Changes to a minibinder against a TonB C-terminal domain-containing protein

The target is a TonB C-terminal domain-containing protein from Betaproteobacteria.

Target sequence: MESRKDGARHIYERNSARIYKGQLPPLMHAVGVLQVEVDSRGNVRNVNWMRAPSHVPDVMREIERTVRAAAPFPAPVRMGGVTYTDVWLWDKSGNFQLDTLTEGQRSK

Starting binder sequence: MPFASYAGLSAEEQAAYRREAIRRSRRLGRRYVRRYGLSPRRVRRLLRAARRGLREGRFGSIETFIEFLEFKLDRL

Predicted structure:
């Protein structure tokens, strides 16, 4: 339910200087869909691309590094772990947005 | 190389990229309507909006534009 937003808020918290705050980045360099598997202690167990921006492998590496550096993530103690899925919109400046929070920003 | 240097392309080259991006987006939209039964009207509206972004230079490459469309179409 709201746990989907917990992962995105966590990443934003740790990367606040790099968040593009407009509705969409003015020049998108990559768009990809990433799954982050988190264990019950918040450690990143695995990072999987559902849709990889394979034309920019250096951006893929940077996104993965950003995710791993944000560990530990919030995790539901009683569920044995959680998988966060989000869409990464990476602009030419190296700033980014996550779709989960962009949709929330637009609603009101 | 083309995705990394789109802004450095001549106006003619950028126009060719936009034309190709439009062709690919039409094909993608038809594929999604066929495969997932999406409303053609809703798909056309989505494509029109995304193409405004293309004309405004919001995508660094055709690949990124198509990635964005796939993301939006998946949620339609």
């Amino acid at each position: 339910m709201e746990s989907r937003k917990d992962g995105a808020r966590h990443i934003y918290e740790r990367n606040s200087a790099r968040i593009y705050k407009g509705q969409l980045p003015p020049l998108m360099h990559a768009v990809g869909v990433l799954q982050v598997e988190v264990d019950s202690r918040g450690n990143v167990r695995n990072v999987n691309w559902m849709r990889a921006p394979s034309h920019v492998p250096d951006v893929m590496r940077e996104i993965e590094r950003t995710v791993r550096a944000a560990a530990p993530f919030p995790a539901p103690v009683r569920m044995g772990g959680v998988t966060y899925t989000d869409v990464w919109l990476w602009d030419k400046s190296g700033n980014f947005q996550l779709d989960t929070l962009t949709e929330g920003q637009r609603s009101k | 190389m083309p995705f990394a240097s789109y802004a450095g392309l001549s106006a003619e080259e950028q126009a060719a990229y936009r034309r190709e991006a439009i062709r690919r987006s039409r094909r993608l939209g038809r594929r999604y309507v066929r495969r997932y039964g999406l409303s053609p009207r809703r798909v056309r509206r989505l494509l029109r909006a995304a193409r405004r972004g293309l004309r405004e230079g919001r995508f660094g490459s055709i690949e990124t534009f198509i990635e964005f469309l796939e993301f939006k179409l998946d949620r339609l």

All structures and outcomes here come from computation, with no laboratory measurement behind them.

What does Gly60→Asp do in a binder loop where the glycine makes only a backbone hydrogen bond to target Met28? The change is predicted to be strongly beneficial, and this variant becomes the parent sequence, on which further steps are built and against which they are judged. Asp60 keeps the backbone bond, lies against target Leu27, His29 and Lys92, hydrogen-bonds to His29 and forms a salt bridge with Lys92. The gain probably comes from placing a carboxylate beside polar partners that glycine cannot reach.

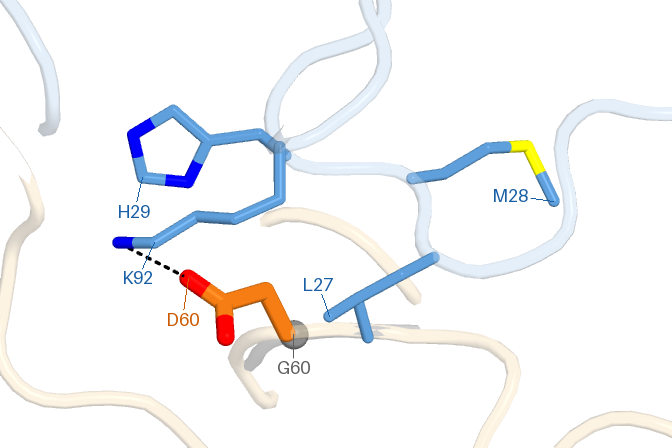
Gly60→Asp beside target Leu27, Met28, His29 and Lys92, with the old residue in gray, the new one in orange and the target's residues in blue. The close-ups each come from a single predicted structure, whose polar contacts are dashed; the text goes by what most predictions agree on, which may be fewer bonds.

Binder Arg58 rests on target Pro26 and hydrogen-bonds to the target backbone at Leu24 and Met28. How does Arg58→Ser fare? It is predicted to be strongly deleterious. Serine retains only the backbone pairing with Met28, and binder Ser61 loses a hydrogen bond to target His55. The side chain seems too short to reach along the target loop as arginine does.

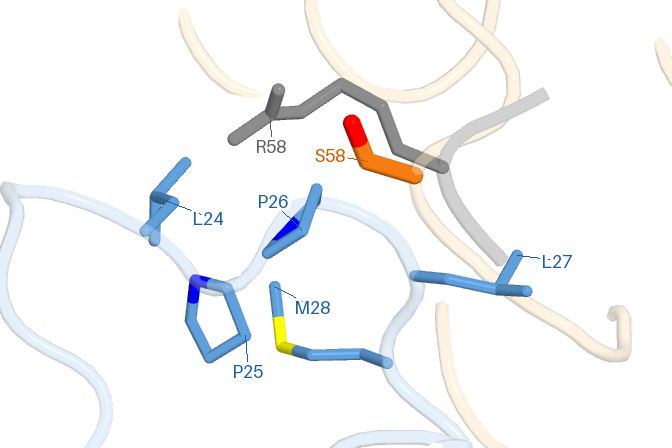
Arg58→Ser beside the target loop from Leu24 to Met28.

What follows from Phe3→Glu, in a binder loop with no steady target contact? This step is predicted to be neutral, and the parent sequence keeps Phe3. Glutamate finds no lasting partner on the target either, which may be why so different a side chain matters so little.

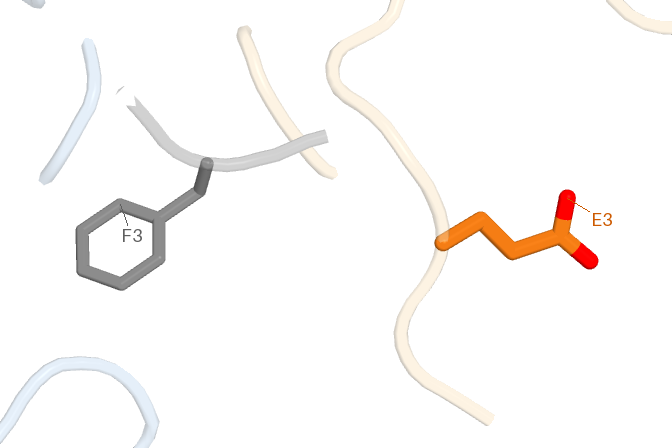
Phe3→Glu, with the old binder laid onto the new pose and no target residue near enough to draw.

Binder Phe59, a loop residue, leans on target Met28. What is the effect of Phe59→Val? The change is predicted to be strongly deleterious. The variant cannot be placed reliably on the target, so its contacts are unknown. Valine is still hydrophobic, but it may be too small to cover the methionine as the ring does.

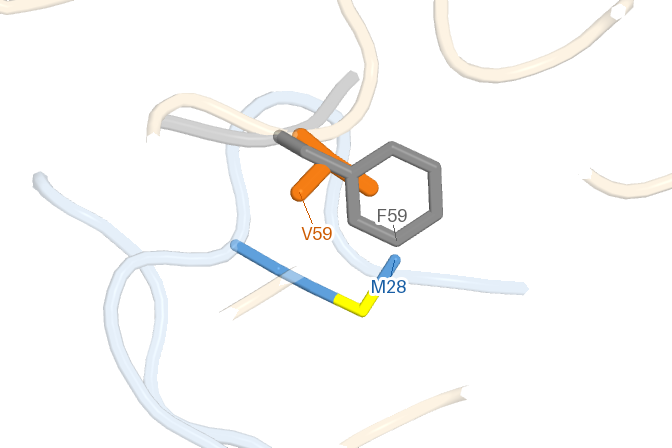
Phe59→Val near target Met28, with the variant laid onto the parent's pose.

Thr64, in the binder's third helix, fits against target Met28, His29 and Ala30, and hydrogen-bonds to target His55 and the His29 backbone. What happens with Thr64→Leu? Leucine is predicted to be strongly deleterious, and no dependable arrangement of the complex emerges. It lacks a hydroxyl and adds bulk, which plausibly suits a snug, partly polar site poorly.

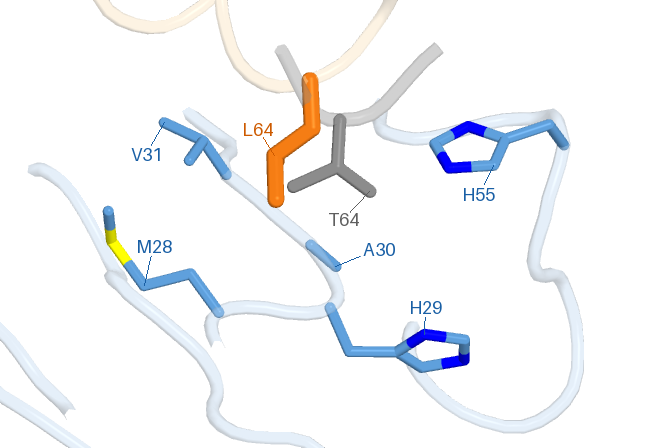
Thr64→Leu among target Met28, His29, Ala30, Val31 and His55.

Further along that helix, binder Phe71 touches target Val31, Val87 and Asp99. How does Phe71→His compare? It is predicted to be deleterious. Histidine still meets Val87 and Asp99 and adds a hydrogen bond to the aspartate, but it loses Val31. The new bond apparently does not repay the loss of a hydrophobic ring over the valines of the target's strands.

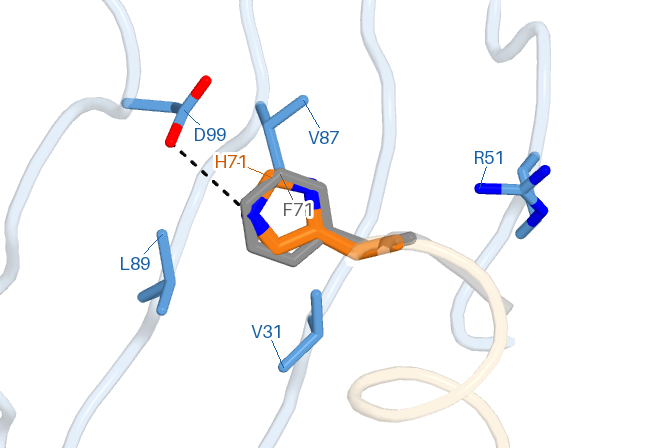
Phe71→His with target Val31, Arg51, Val87, Leu89 and Asp99.

What does Arg58→Leu do where the binder's arginine engages target Leu24, Pro26 and Met28? This change is predicted to be deleterious. Leucine sits against Pro26 and Met28 and preserves the backbone pairing, but the hydrogen bond to Leu24 goes, and binder Asp60 no longer packs against target Lys92. Nonpolar contact may explain why leucine costs less than serine, although it cannot replace arginine's hydrogen-bonding tip.

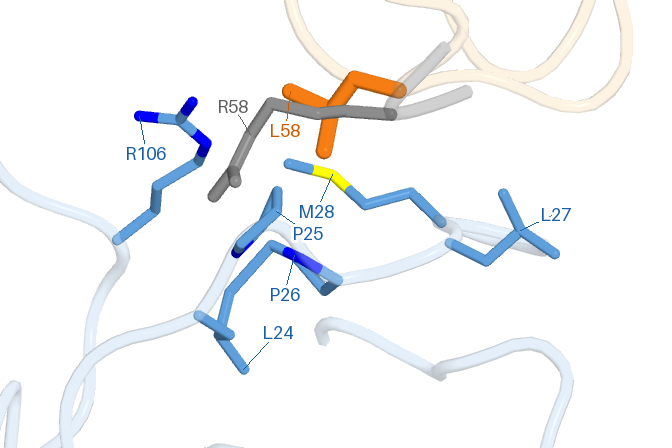
Arg58→Leu beside target Leu24 through Met28 and Arg106.

How does the binder respond to Phe59→Asp, at the ring that contacts target Met28? The step is predicted to be strongly deleterious, leaving the binder's placement uncertain. Together with the valine result, this suggests that the position needs a large nonpolar side chain, whether to cover Met28 or to hold the binder's loop in shape.

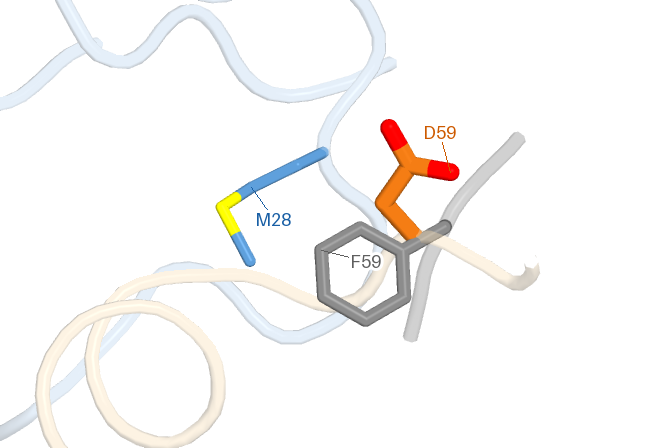
Phe59→Asp near target Met28, with the variant superimposed on the parent's pose.

What comes of Thr64→Arg, where the binder's threonine nestles among target Met28, His29, Ala30 and His55? Arginine here is predicted to be strongly deleterious. There is no trustworthy model of its contacts. Since a charged and a nonpolar replacement both fare badly, their greater size and missing hydroxyl are the likely common causes.

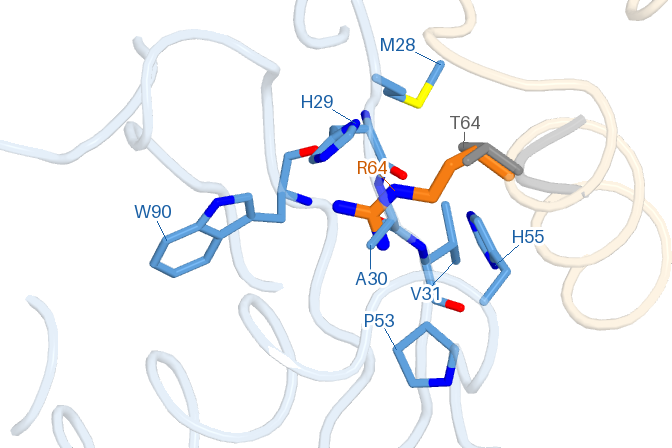
Thr64→Arg laid onto the parent's pose, near target Met28 through Val31, Pro53, His55 and Trp90.

Arg58→Glu reverses the charge of the binder residue that contacts target Leu24, Pro26 and Met28. What is the result? It is predicted to be strongly deleterious. Glutamate touches Pro26 and makes backbone hydrogen bonds with Pro26 and Met28, but loses the bond to Leu24. Binder Asp60 also gives up its packing and salt bridge with target Lys92, and binder Phe68 parts from target Leu24. An acid here thus appears to unsettle neighboring contacts as well.

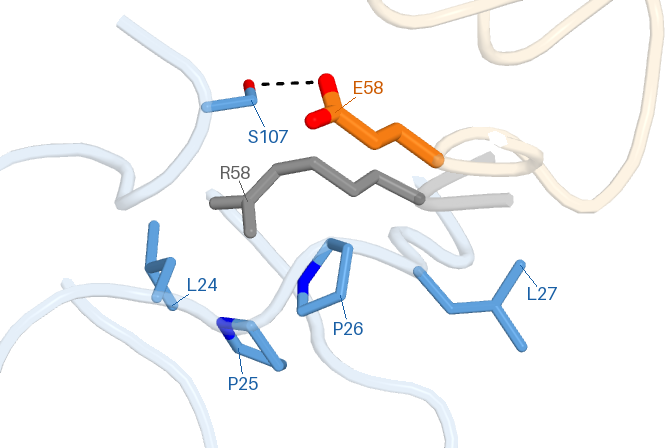
Arg58→Glu beside target Leu24 through Leu27 and Ser107.

What if Arg58→Gly removes the binder side chain that reaches target Pro26 and the Leu24 backbone? The removal is predicted to be strongly deleterious, and the complex has no well-defined geometry. Glycine could in principle keep the backbone bond to target Met28, but it offers no side-chain contact and may make the loop too flexible.

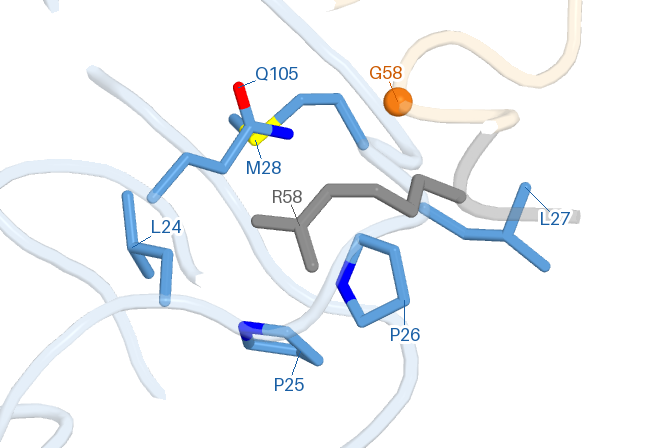
Arg58→Gly beside target Leu24 through Met28 and Gln105.

The ring of binder Phe71 lies over target Val31, Val87 and Asp99. How does Phe71→Arg turn out? This step is predicted to be strongly deleterious. Although arginine might pair with Asp99, no reliable structure supports that idea. As with histidine, a polar group probably matches the valines poorly, and a full charge would be harder still to bury.

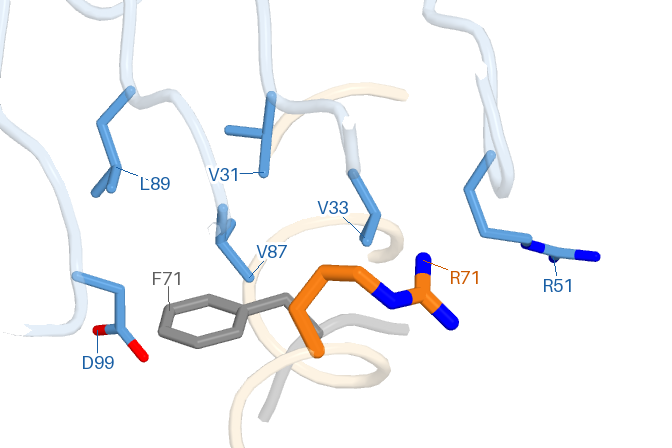
Phe71→Arg with target Val31, Val33, Arg51, Val87, Leu89 and Asp99.

Near the end of the third helix, binder Arg75 forms a salt bridge with target Asp99. What does Arg75→Tyr bring? The change is predicted to be deleterious. Tyrosine settles against target Val87 and the salt bridge disappears, suggesting that charge pairing is worth more here than added aromatic contact.

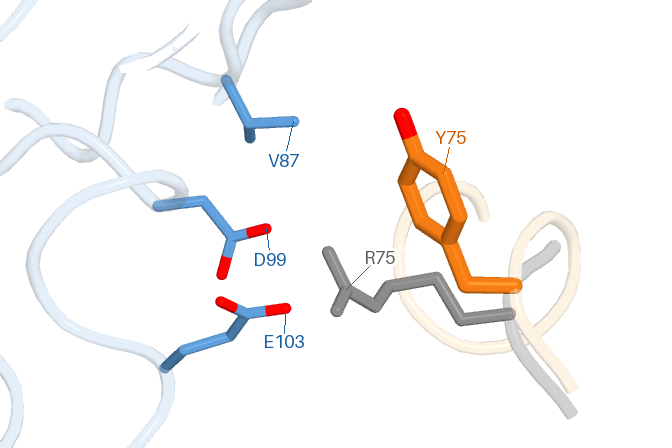
Arg75→Tyr near target Val87, Asp99 and Glu103.

Next door, binder Asp74 makes a salt bridge with target Arg51. How does Asp74→Arg affect the design? It is predicted to be deleterious. The new arginine touches Arg51, bringing like charges together, and binder Asp60 loses contact with target Leu27. Replacing an attraction with a repulsion is the simplest explanation.

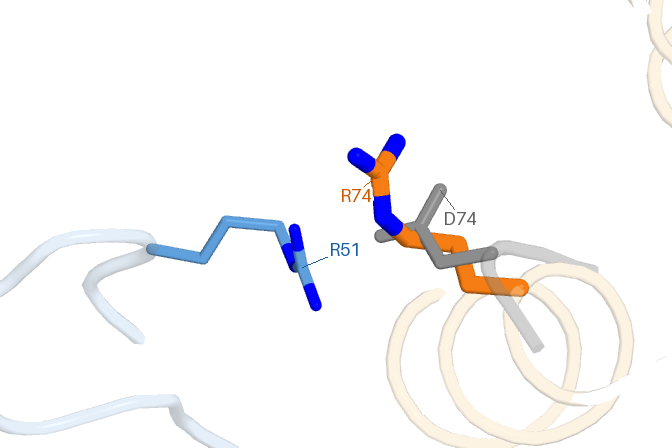
Asp74→Arg beside target Arg51.

What happens when Thr64→Ser takes a methyl group from the binder residue touching target Met28, His29, Ala30 and His55? Serine is predicted to be deleterious, though less so than leucine or arginine. It contacts His29 and hydrogen-bonds to the Met28 backbone, but lacks threonine's hydrogen bonds and its packing against Met28 and Ala30. Binder Arg58 also loses its bond to target Leu24, and binder Asp60 its packing against target Lys92. The methyl group probably both fills space and orients the hydroxyl.

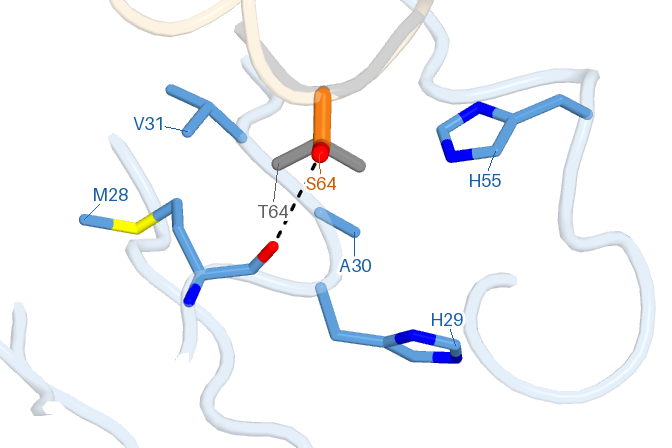
Thr64→Ser among target Met28, His29, Ala30, Val31 and His55.

How does Arg58→Asp fare at the binder's contact with target Leu24, Pro26 and Met28? The change is predicted to be strongly deleterious, with no credible placement on the target. Aspartate combines a short reach, like serine, with glutamate's negative charge, and may suffer from both.

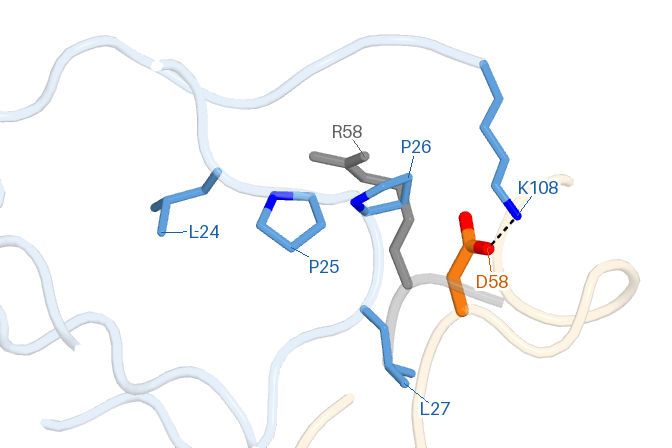
Arg58→Asp beside target Leu24 through Leu27 and Lys108.

Binder Asp60 touches target Leu27, hydrogen-bonds to target Met28 and His29, and pairs with the charge of target Lys92. What does Asp60→Gln do? Glutamine is predicted to be deleterious, so Asp60 stays. The new residue keeps the backbone bond and lies against Met28, His29 and Lys92, but the salt bridge, the His29 hydrogen bond and the Leu27 contact are gone. Binder Arg75 also comes near the like charge of target Arg106. The short carboxylate seems to matter more than simply filling the space.

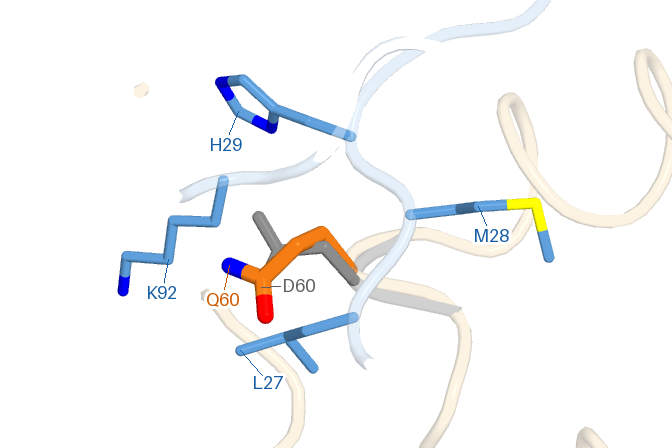
Asp60→Gln with target Leu27, Met28, His29 and Lys92.

Gly53, in the binder's second helix, has no steady contact with the target. What is the effect of Gly53→Leu? It is predicted to be beneficial and is carried into the parent sequence. Leucine only grazes target Leu24, while binder Arg58 gains a hydrogen bond to the backbone of target Pro26. These contacts may not fully explain the gain. Leucine favors a helix more than glycine does, so it may steady the helix leading into the binder's contact loop.

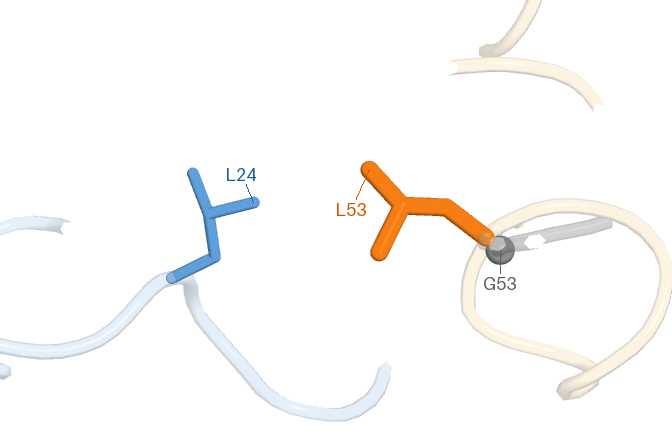
Gly53→Leu near target Leu24.

The best design overall carries Gly53→Leu/Gly60→Asp, a combination predicted to be strongly beneficial relative to the start, and its interface is modelled with confidence.

Final binder sequence: MPFASYAGLSAEEQAAYRREAIRRSRRLGRRYVRRYGLSPRRVRRLLRAARRLLREGRFDSIETFIEFLEFKLDRL

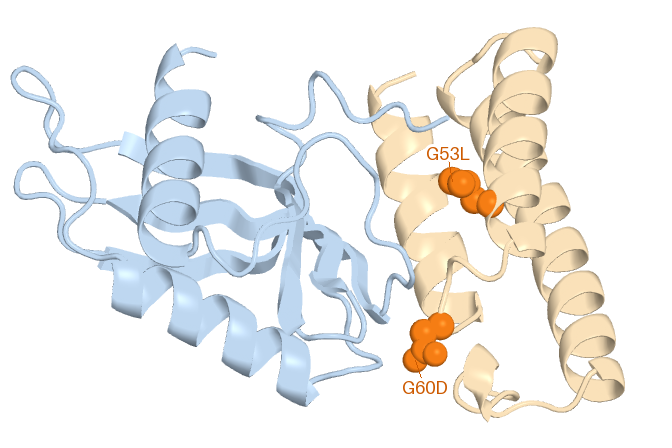
The whole final complex, with the target in pale blue, the binder in pale orange and the side chains changed by Gly53→Leu/Gly60→Asp as orange spheres.

For this target, the predictions favor a binder loop that pairs with the backbone of target Met28 and presents distinct side chains along it. Binder position 58 does best with arginine, long enough to lie on target Pro26 and donate hydrogen bonds to the nearby backbone. Position 59 favors a large hydrophobic ring against target Met28, and position 60 a short acid beside target His29 and Lys92. In the preceding helix, leucine is preferred to glycine at position 53.

Along the binder's third helix, the predictions favor the compact, hydroxyl-bearing Thr64, the nonpolar ring of Phe71 over target Val31 and Val87, and complementary charges, with Asp74 facing target Arg51 and Arg75 facing target Asp99. Binder Tyr32, Ser61, Glu63, Glu67, Phe68 and Glu70 also make modelled contacts, but no step tests them. The predictions argue against shortening binder residue 58 or making it acidic, shrinking residue 59, enlarging or trimming residue 64, putting a polar group at 71, and giving up the salt bridges at 60, 74 or 75.